The target is RsfS, a bacterial ribosomal silencing factor that keeps the ribosome's subunits from joining. Its site is a sheet face with hydrophobic and acidic side chains, bordered by loops and an aromatic-rich helical stretch.

Target sequence: MALSAQTIKAAAVAARAADEKSGSEIVALDLSNQLILSDVFLLVSGANDRQLKAISDEIERQLSFVGEKVIHREGGGDSSQWLLLDYGDLIVHIQSKEMRTYYALDRLWGDCPIISLPQVELRDE

Starting minibinder: MSEFERFLASLGSLDSSEDMEKFQHFLRDWLRRKLKEAKSEEEKHEAFQEALRIVKEAVAFAGEGEMSPEEAKEFRRLLMIKGMRVVMELYAQ

Structure prediction before any mutation:
Amino acid sequence: MALSAQTIKAAAVAARAADEKSGSEIVALDLSNQLILSDVFLLVSGANDRQLKAISDEIERQLSFVGEKVIHREGGGDSSQWLLLDYGDLIVHIQSKEMRTYYALDRLWGDCPIISLPQVELRDE
Amino acid sequence: MSEFERFLASLGSLDSSEDMEKFQHFLRDWLRRKLKEAKSEEEKHEAFQEALRIVKEAVAFAGEGEMSPEEAKEFRRLLMIKGMRVVMELYAQ
């Protein structure tokens, strides 16, 4: 297990931010055992390009409050169906629902464990 | 031997910006051809999935050269991002 507490926290903040902007199909994959590139890959779906941008903007806003600065951004141009935010140990990929279904990125890394981010927030009450 | 395996053999290593550009060119040409040859939506879907597997395999191959471990990690991350960009752009077309 190679996930740091800070990376788990960043993923949880990003997932919460996406949910607050009505993002759907929010899945966090633990890549720490597979590759030597990033530790978490967060997948988020949105309904249209404006919502994808709103989700992306809110993720960046909330992550900045916990000291995480985006390293690279990809996508998000004219009529984009996808956006990617690179935080080093965390990568966030935001797709239209149509693209999410077609690509099935979840299945490509389907042998990676899923991280249960919302449960950390809701359980101990 | 797959086309990608031949590409890697001819390239030798995947450790520079130039190697990354050659990979992106290979991936783009490969995927365009597969999509042109596809005769069903299922075949198109399979082509995109194989392209993503190729990106994943390229990342696993990369970063063995003269880079520090931290530089290699960053290189592989950028390679993955750039490879996925190729795939996503062709999907949008």

Binder helix 3 lies along target Y102, Y103 and L108, while helix 4 runs from the target's I36 and L37 loop across the sheet. All structures and outcomes here are computed, not measured. Each round applies its swaps to the running best, initially this starting design.

What's the verdict on H45Q with M67L? Favourable: predicted binding improves, and this becomes the running best. On binder helix 3, Q45 keeps histidine's contacts with target Y102 and adds a hydrogen bond through its own backbone. Nearby binder Q49 also gains a bond to that tyrosine's backbone. Binder loop position 67 makes no lasting contact either way, so H45Q is the likelier cause, though it is not tested alone.

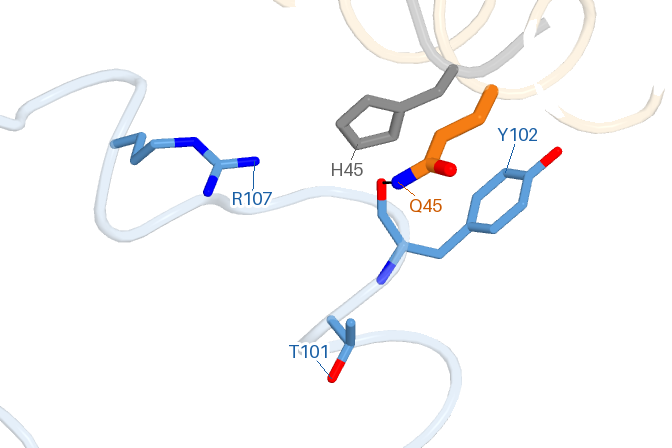
H45Q beside target T101, Y102 and R107, with the old side chain gray, the new one orange and target residues blue. Each close-up shows one of several predicted models, with close polar atoms joined by dashes; only those that persist from model to model count as bonds in the text.

What verdict describes the predicted binding consequence of R76E, I81K and Y91L? Decline, and a steep one. These helix 4 swaps replace an arginine bonded to the backbone of target I36, an isoleucine against target E74, L84 and D86, and a tyrosine against target M99, Y102 and Y103. The variant cannot be placed reliably, so its new contacts are unknown.

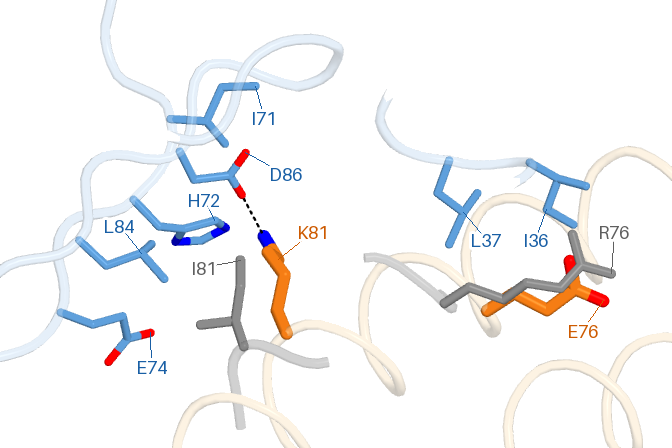
I81K and R76E, with target I36, L37, E74, L84 and D86.

Do K73Y and R76W improve complementarity with the target? No, modelled binding worsens greatly. On helix 4, Y73 still touches target L37, but trades salt bridges with target D39 and D89 for a hydrogen bond to the latter. Binder W76 rests on target I36 without arginine's backbone bond. Bulky rings may suit these loops poorly, though the effects cannot be separated.

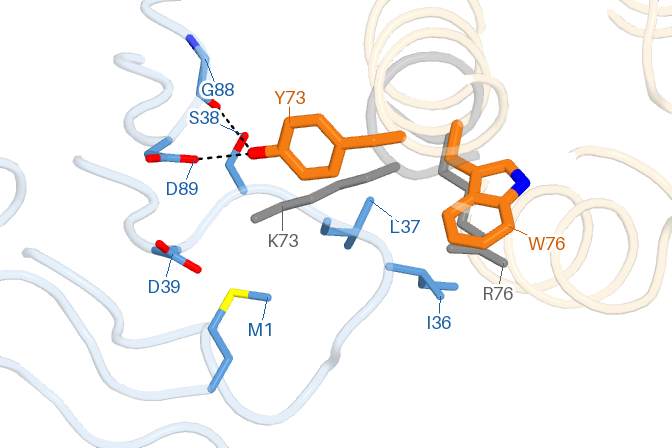
K73Y and R76W near target I36, L37, D39 and D89.

Is the variant with A72E, R76F and R85W predicted to bind more strongly? No, it appears to bind far more weakly. Along helix 4, A72 only grazes target I36, whereas binder R76 bonds to that residue's backbone and binder R85 pairs with target E74. Aromatic replacements cannot reproduce arginine's charge, a plausible cost, but no trustworthy placement emerges to confirm it.

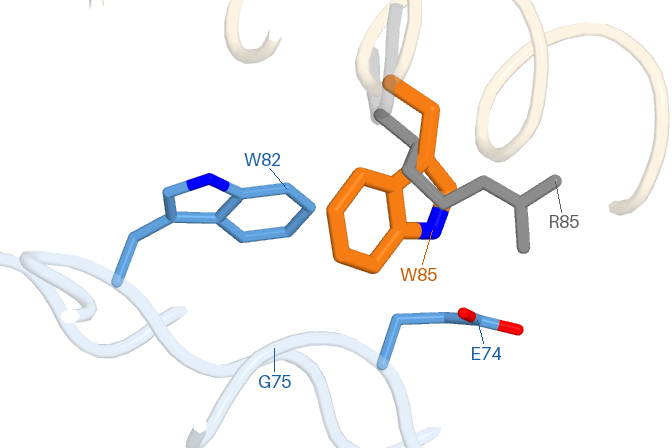
R85W beside target E74, G75 and W82.

Do F48Y and L78T bring about stronger binding than that of the running best? No, computed binding roughly matches it, and neither swap is kept. On helix 3, Y48 lies against target Y102 and Y103 as phenylalanine does, its hydroxyl finding no partner. On helix 4, T78 gives up only a glancing contact with target H72.

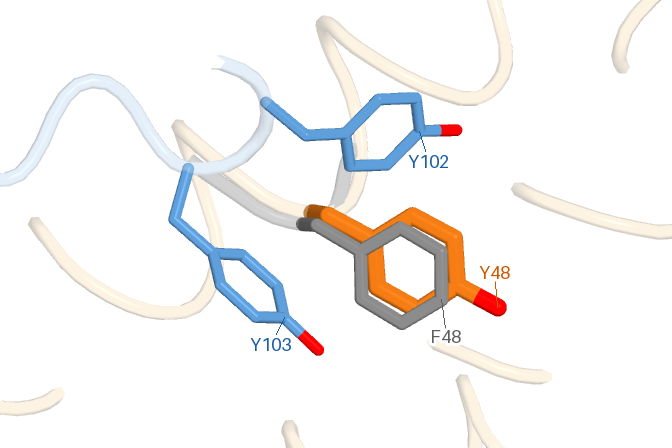
F48Y beside target Y102 and Y103.

Are R77Y and M88Y favourable or unfavourable for binding? Strongly unfavourable, by prediction. On helix 4, Y77 hydrogen-bonds to target D89 but forfeits the salt bridge with target D86, and binder K73 loses its bridge to target D39. Further along, binder Y88 gains hydrogen bonds to target H93 and Q95. The lost charge pairing may outweigh these additions, or the larger ring at binder position 88 may carry its own cost.

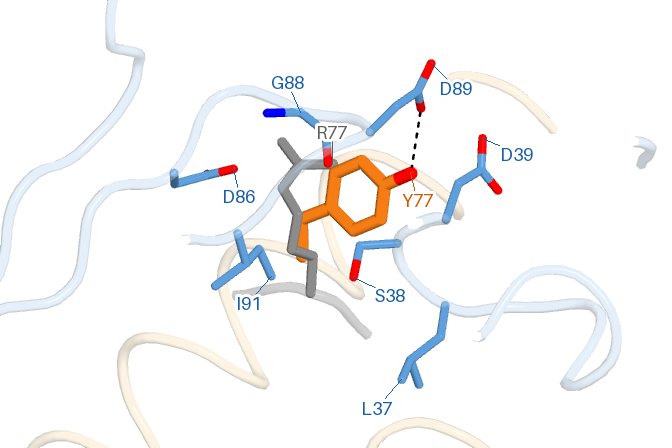
R77Y among target L37, D86, G88 and D89.

What's the verdict on Q49H with R77I? Unfavourable, with weaker predicted binding. On helix 3, H49 keeps the bond to target Y102's backbone and adds another to target Y103's. On helix 4, I77 touches only target G88, losing arginine's salt bridge with target D86, while binder R76 loses its backbone bond to target I36. The losses point toward R77I without isolating it.

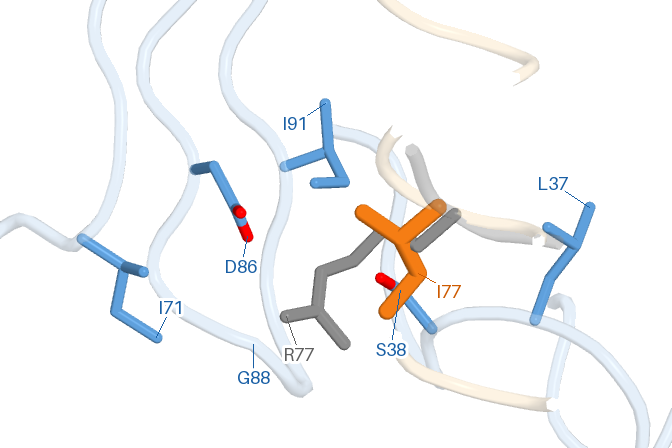
R77I near target D86, G88 and I91.

What is expected of binding with Q45E, Q49E and Y91P? Decline. The helix 3 glutamates lose the glutamines' hydrogen bonds with target Y102, although binder E49 finds a salt bridge with target R107. Near the end of helix 4, P91 touches only target Y103, where tyrosine also reaches target E98, M99 and Y102. The new charge pair apparently cannot repay a looser hold on this helical stretch.

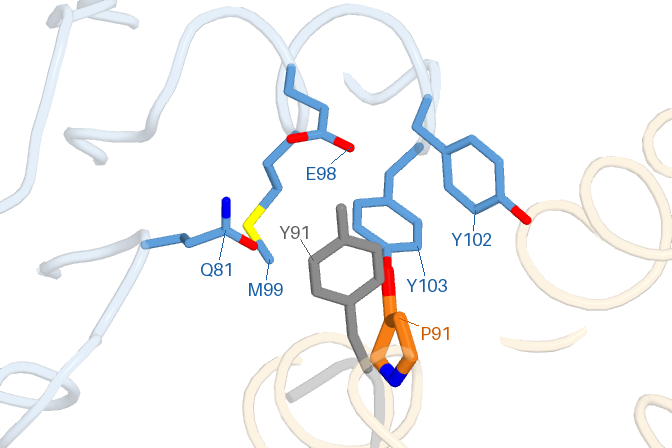
Y91P with target E98, M99, Y102 and Y103.

Do K44A, R77D and M84Y improve the fit at the interface? No, modelled binding worsens. Position 44 on helix 3 stays marginal. On helix 4, Y84 leaves target H93 for target L84 and L105 and hydrogen-bonds to target W109. Binder D77 bonds to target S38, but puts a negative charge beside target D86, formerly its position's salt-bridge partner. That reversal is a likely contributor.

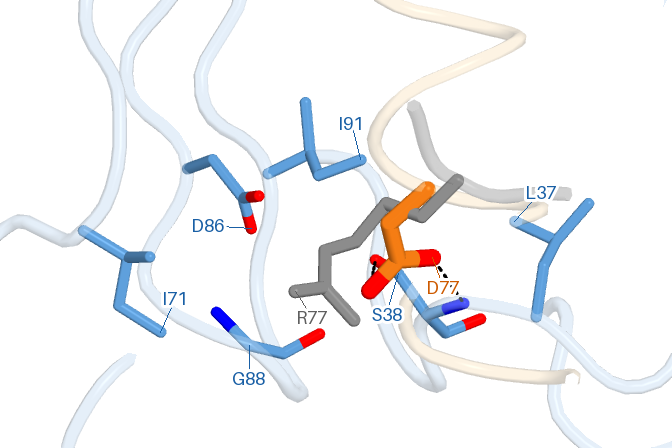
R77D near target S38, D86 and I91.

Is the variant with Q49V and R77G predicted to bind more strongly? No, it appears much weaker. On helix 3, valine cannot make glutamine's hydrogen bond to the backbone of target Y102. On helix 4, glycine has no side chain to pair with target D86, and may also loosen the helix. Binder E41, Q45 and K56 lose hydrogen bonds too, suggesting a disturbance that spreads.

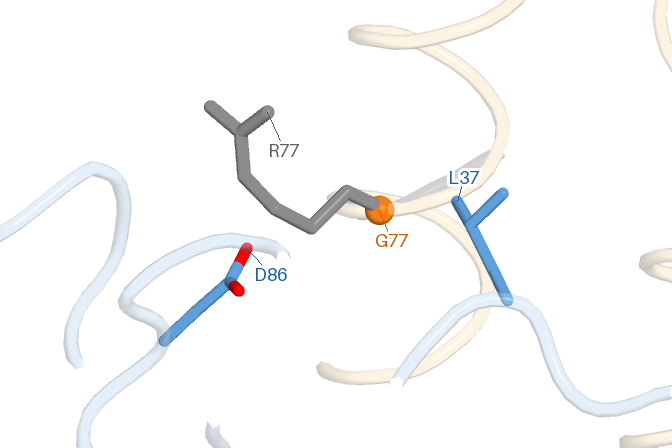
R77G with target L37 and D86, the old binder laid onto the new pose.

Do R53W and I81K give stronger binding than the running best? No, computed binding weakens. On helix 3, W53 leans on target L108 just as arginine does. On helix 4, K81 keeps contact with target E74 and L84 and gains a salt bridge with target D86. Small packing changes elsewhere run both ways, so the contacts do not readily explain the decline.

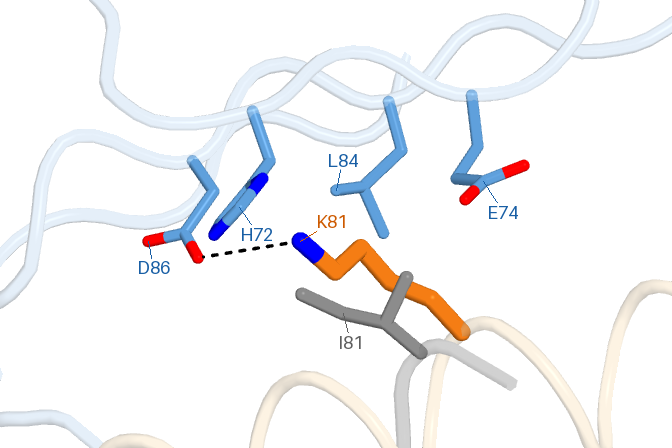
I81K among target H72, E74, L84 and D86.

Are K56L, K73L and I81T favourable or unfavourable? Very unfavourable for predicted binding. On helix 3, L56 stays against target L108 and W109 but cannot hydrogen-bond to the former's backbone. On helix 4, L73 drops the salt bridges with target D39 and D89, and the smaller binder T81 no longer reaches target D86. Each swap removes something, so the blame cannot be assigned.

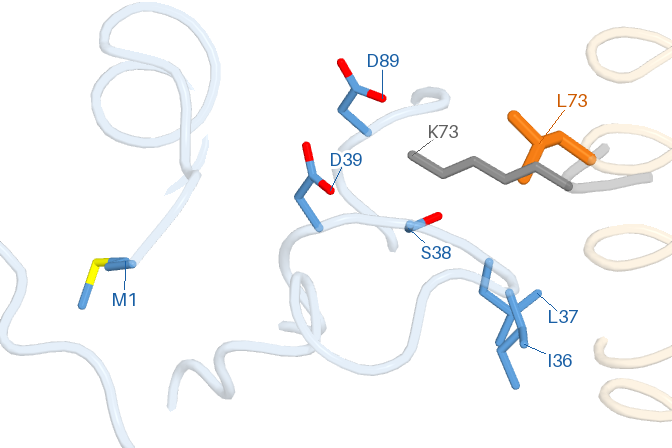
K73L near target L37, D39 and D89.

What's the verdict on I81H with Y91I? Unfavourable, with weaker binding expected. On helix 4, H81 still meets target E74 and L84 but shifts from target D86 to target I91. The binder's new I91 keeps target M99 and Y103 while losing target Y102 and the hydrogen bond to target E98. Tyrosine's reach may matter here, as may a nonpolar side chain at binder position 81.

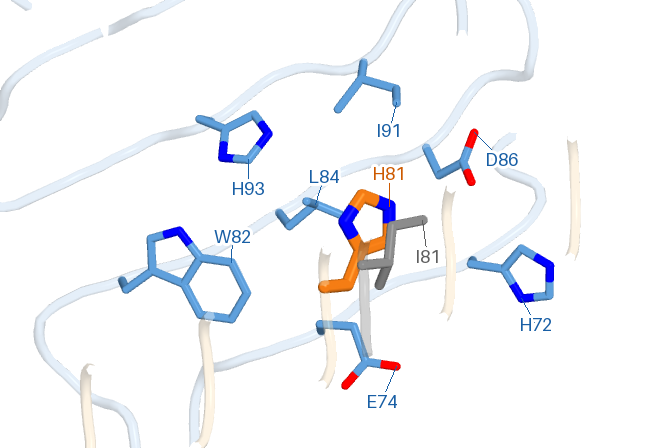
I81H with target E74, L84, D86 and I91.

Which word sums up the predicted change in binding from K73I and R85K? None, or nearly so, and the running best stays. On helix 4, K85 preserves the salt bridge with target E74. Binder I73 keeps touching target L37 but gives up the bridges to target D39 and D89. Those bridges therefore seem dispensable, unless R85K compensates.

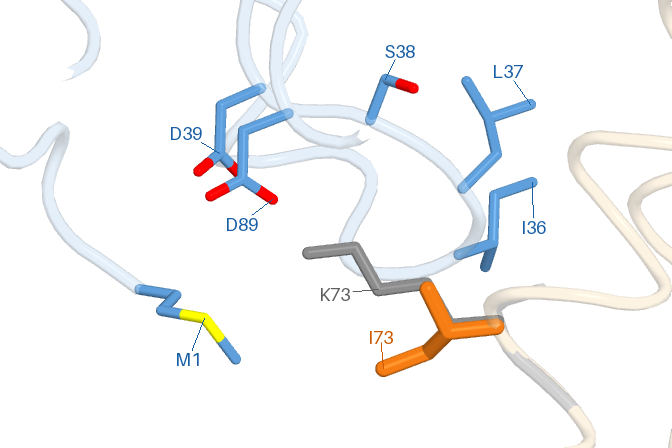
K73I beside target L37, D39 and D89.

Do K73T, I81H and M88L improve complementarity? No, modelled binding worsens sharply. All sit on helix 4. Unlike isoleucine, binder T73 loses even the contact with target L37. Binder H81 hydrogen-bonds to target D86 but leaves target E74 and L84, while binder L88 retains methionine's partners. Binder Q49 and R76 also lose bonds to the target backbone, so several losses probably add up.

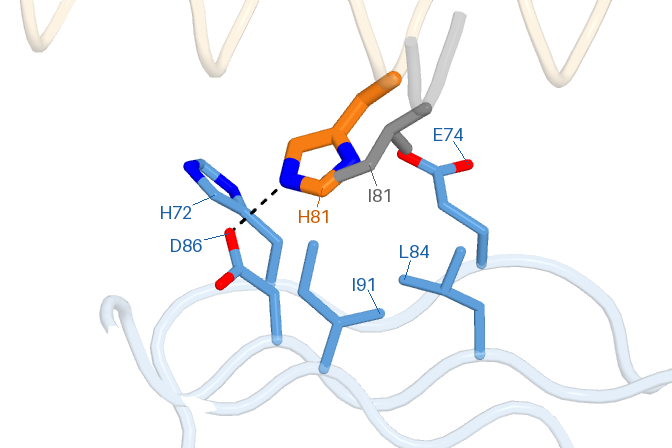
I81H among target H72, E74, L84 and D86.

Is the variant with D15S, M20K and M80Y predicted to bind more strongly? Yes, far more strongly, and it becomes the running best. On helix 4, M80 only brushes target L37 and I91. Tyrosine settles against both, reaches target F41, H93 and W109, and hydrogen-bonds to that histidine. Its ring seems to fill a mostly hydrophobic hollow that also offers a polar partner. Binder positions 15, in a loop, and 20, on helix 2, make no lasting target contact, so M80Y is the probable source, though not an isolated one.

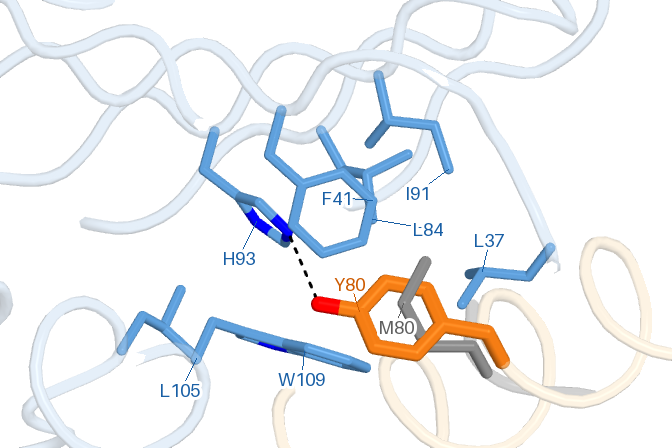
M80Y with target L37, F41, I91, H93 and W109.

Do Q45W and V87L bring about stronger binding than the new running best? No, computed binding weakens greatly. On helix 3, W45 still touches target Y102 but lacks glutamine's hydrogen bonds. On helix 4, L87 meets target Y103 as valine does. The missing bonds offer one explanation, and added bulk at either position another.

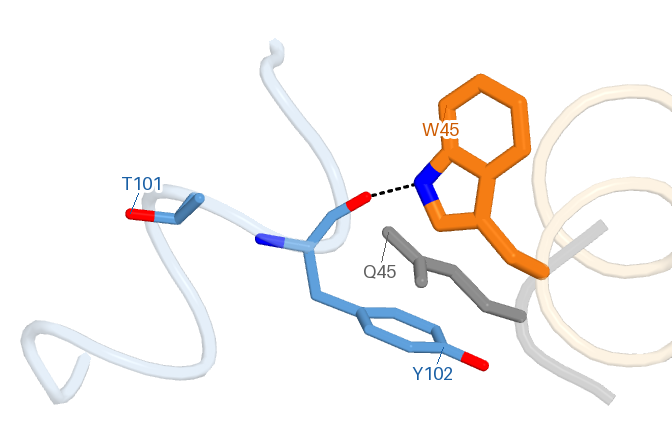
Q45W beside target T101 and Y102.

Are K73G and Y80Q favourable or unfavourable? Highly unfavourable in the prediction, and the binder sits differently. On helix 4, G73 loses lysine's hold on the target loops. Binder Q80 hydrogen-bonds to target I36, L37 and S38, abandoning target F41, I91, H93 and W109. This fits the idea that the ring anchors the binder, although glycine may contribute to the shift.

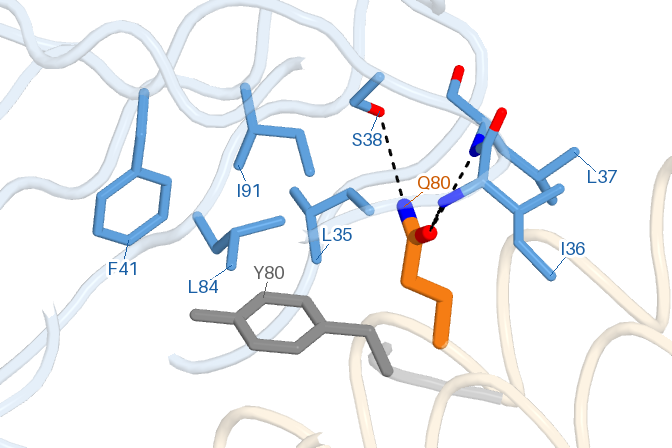
Y80Q with target L35, I36, L37, S38 and F41.

What's the verdict on I81W, R85P and Y91H? Unfavourable, with weaker predicted binding. On helix 4, W81 spreads over more of the sheet and bonds to target D86, while binder H91 bonds to target Y103. However, binder P85 loses the salt bridge with target E74 and may distort the helix. Binder R76, R77 and Y80 each lose some contact, which could offset the gains.

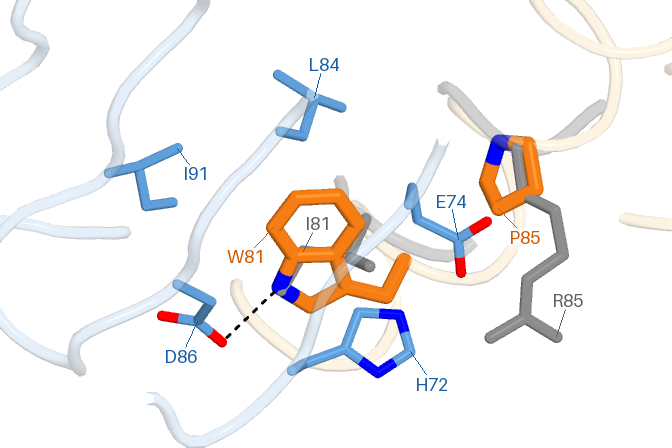
I81W and R85P near target H72, E74, L84, D86 and I91.

The best design overall comes from round 16. It carries D15S, M20K, H45Q, M67L and M80Y, has a confidently modelled interface, and is predicted to bind far better than the start.

Final sequence: MSEFERFLASLGSLSSSEDKEKFQHFLRDWLRRKLKEAKSEEEKQEAFQEALRIVKEAVAFAGEGELSPEEAKEFRRLLYIKGMRVVMELYAQ

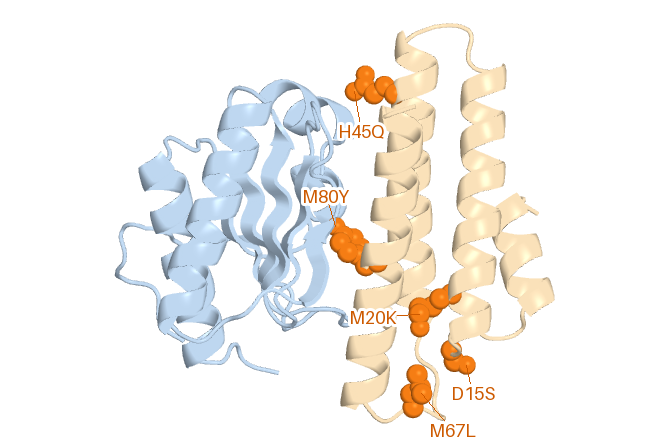
The whole final complex, with the target pale blue, the binder pale orange and side chains that differ from the start as orange spheres.

What does this target want from a binder? On helix 4, the predictions favour tyrosine at 80, set among target L37, F41, I91, H93 and W109. Around it they favour arginine at 77 for target D86, arginine at 76 for the backbone of target I36, isoleucine at 81, and a positive charge at 85 for target E74. Against the target's helical stretch, they favour binder glutamines at 45 and 49 for backbone hydrogen bonds, phenylalanine or tyrosine at 48, lysine at 56 and tyrosine at 91. Binder position 73 appears to accept lysine or isoleucine against target L37.

The predictions disfavour designs that remove the binder's arginines at 76 or 77, put glycine or proline into helix 4, or trade hydrogen bonds to the target backbone for bulk. Because the swaps come in groups, each of these preferences remains an inference.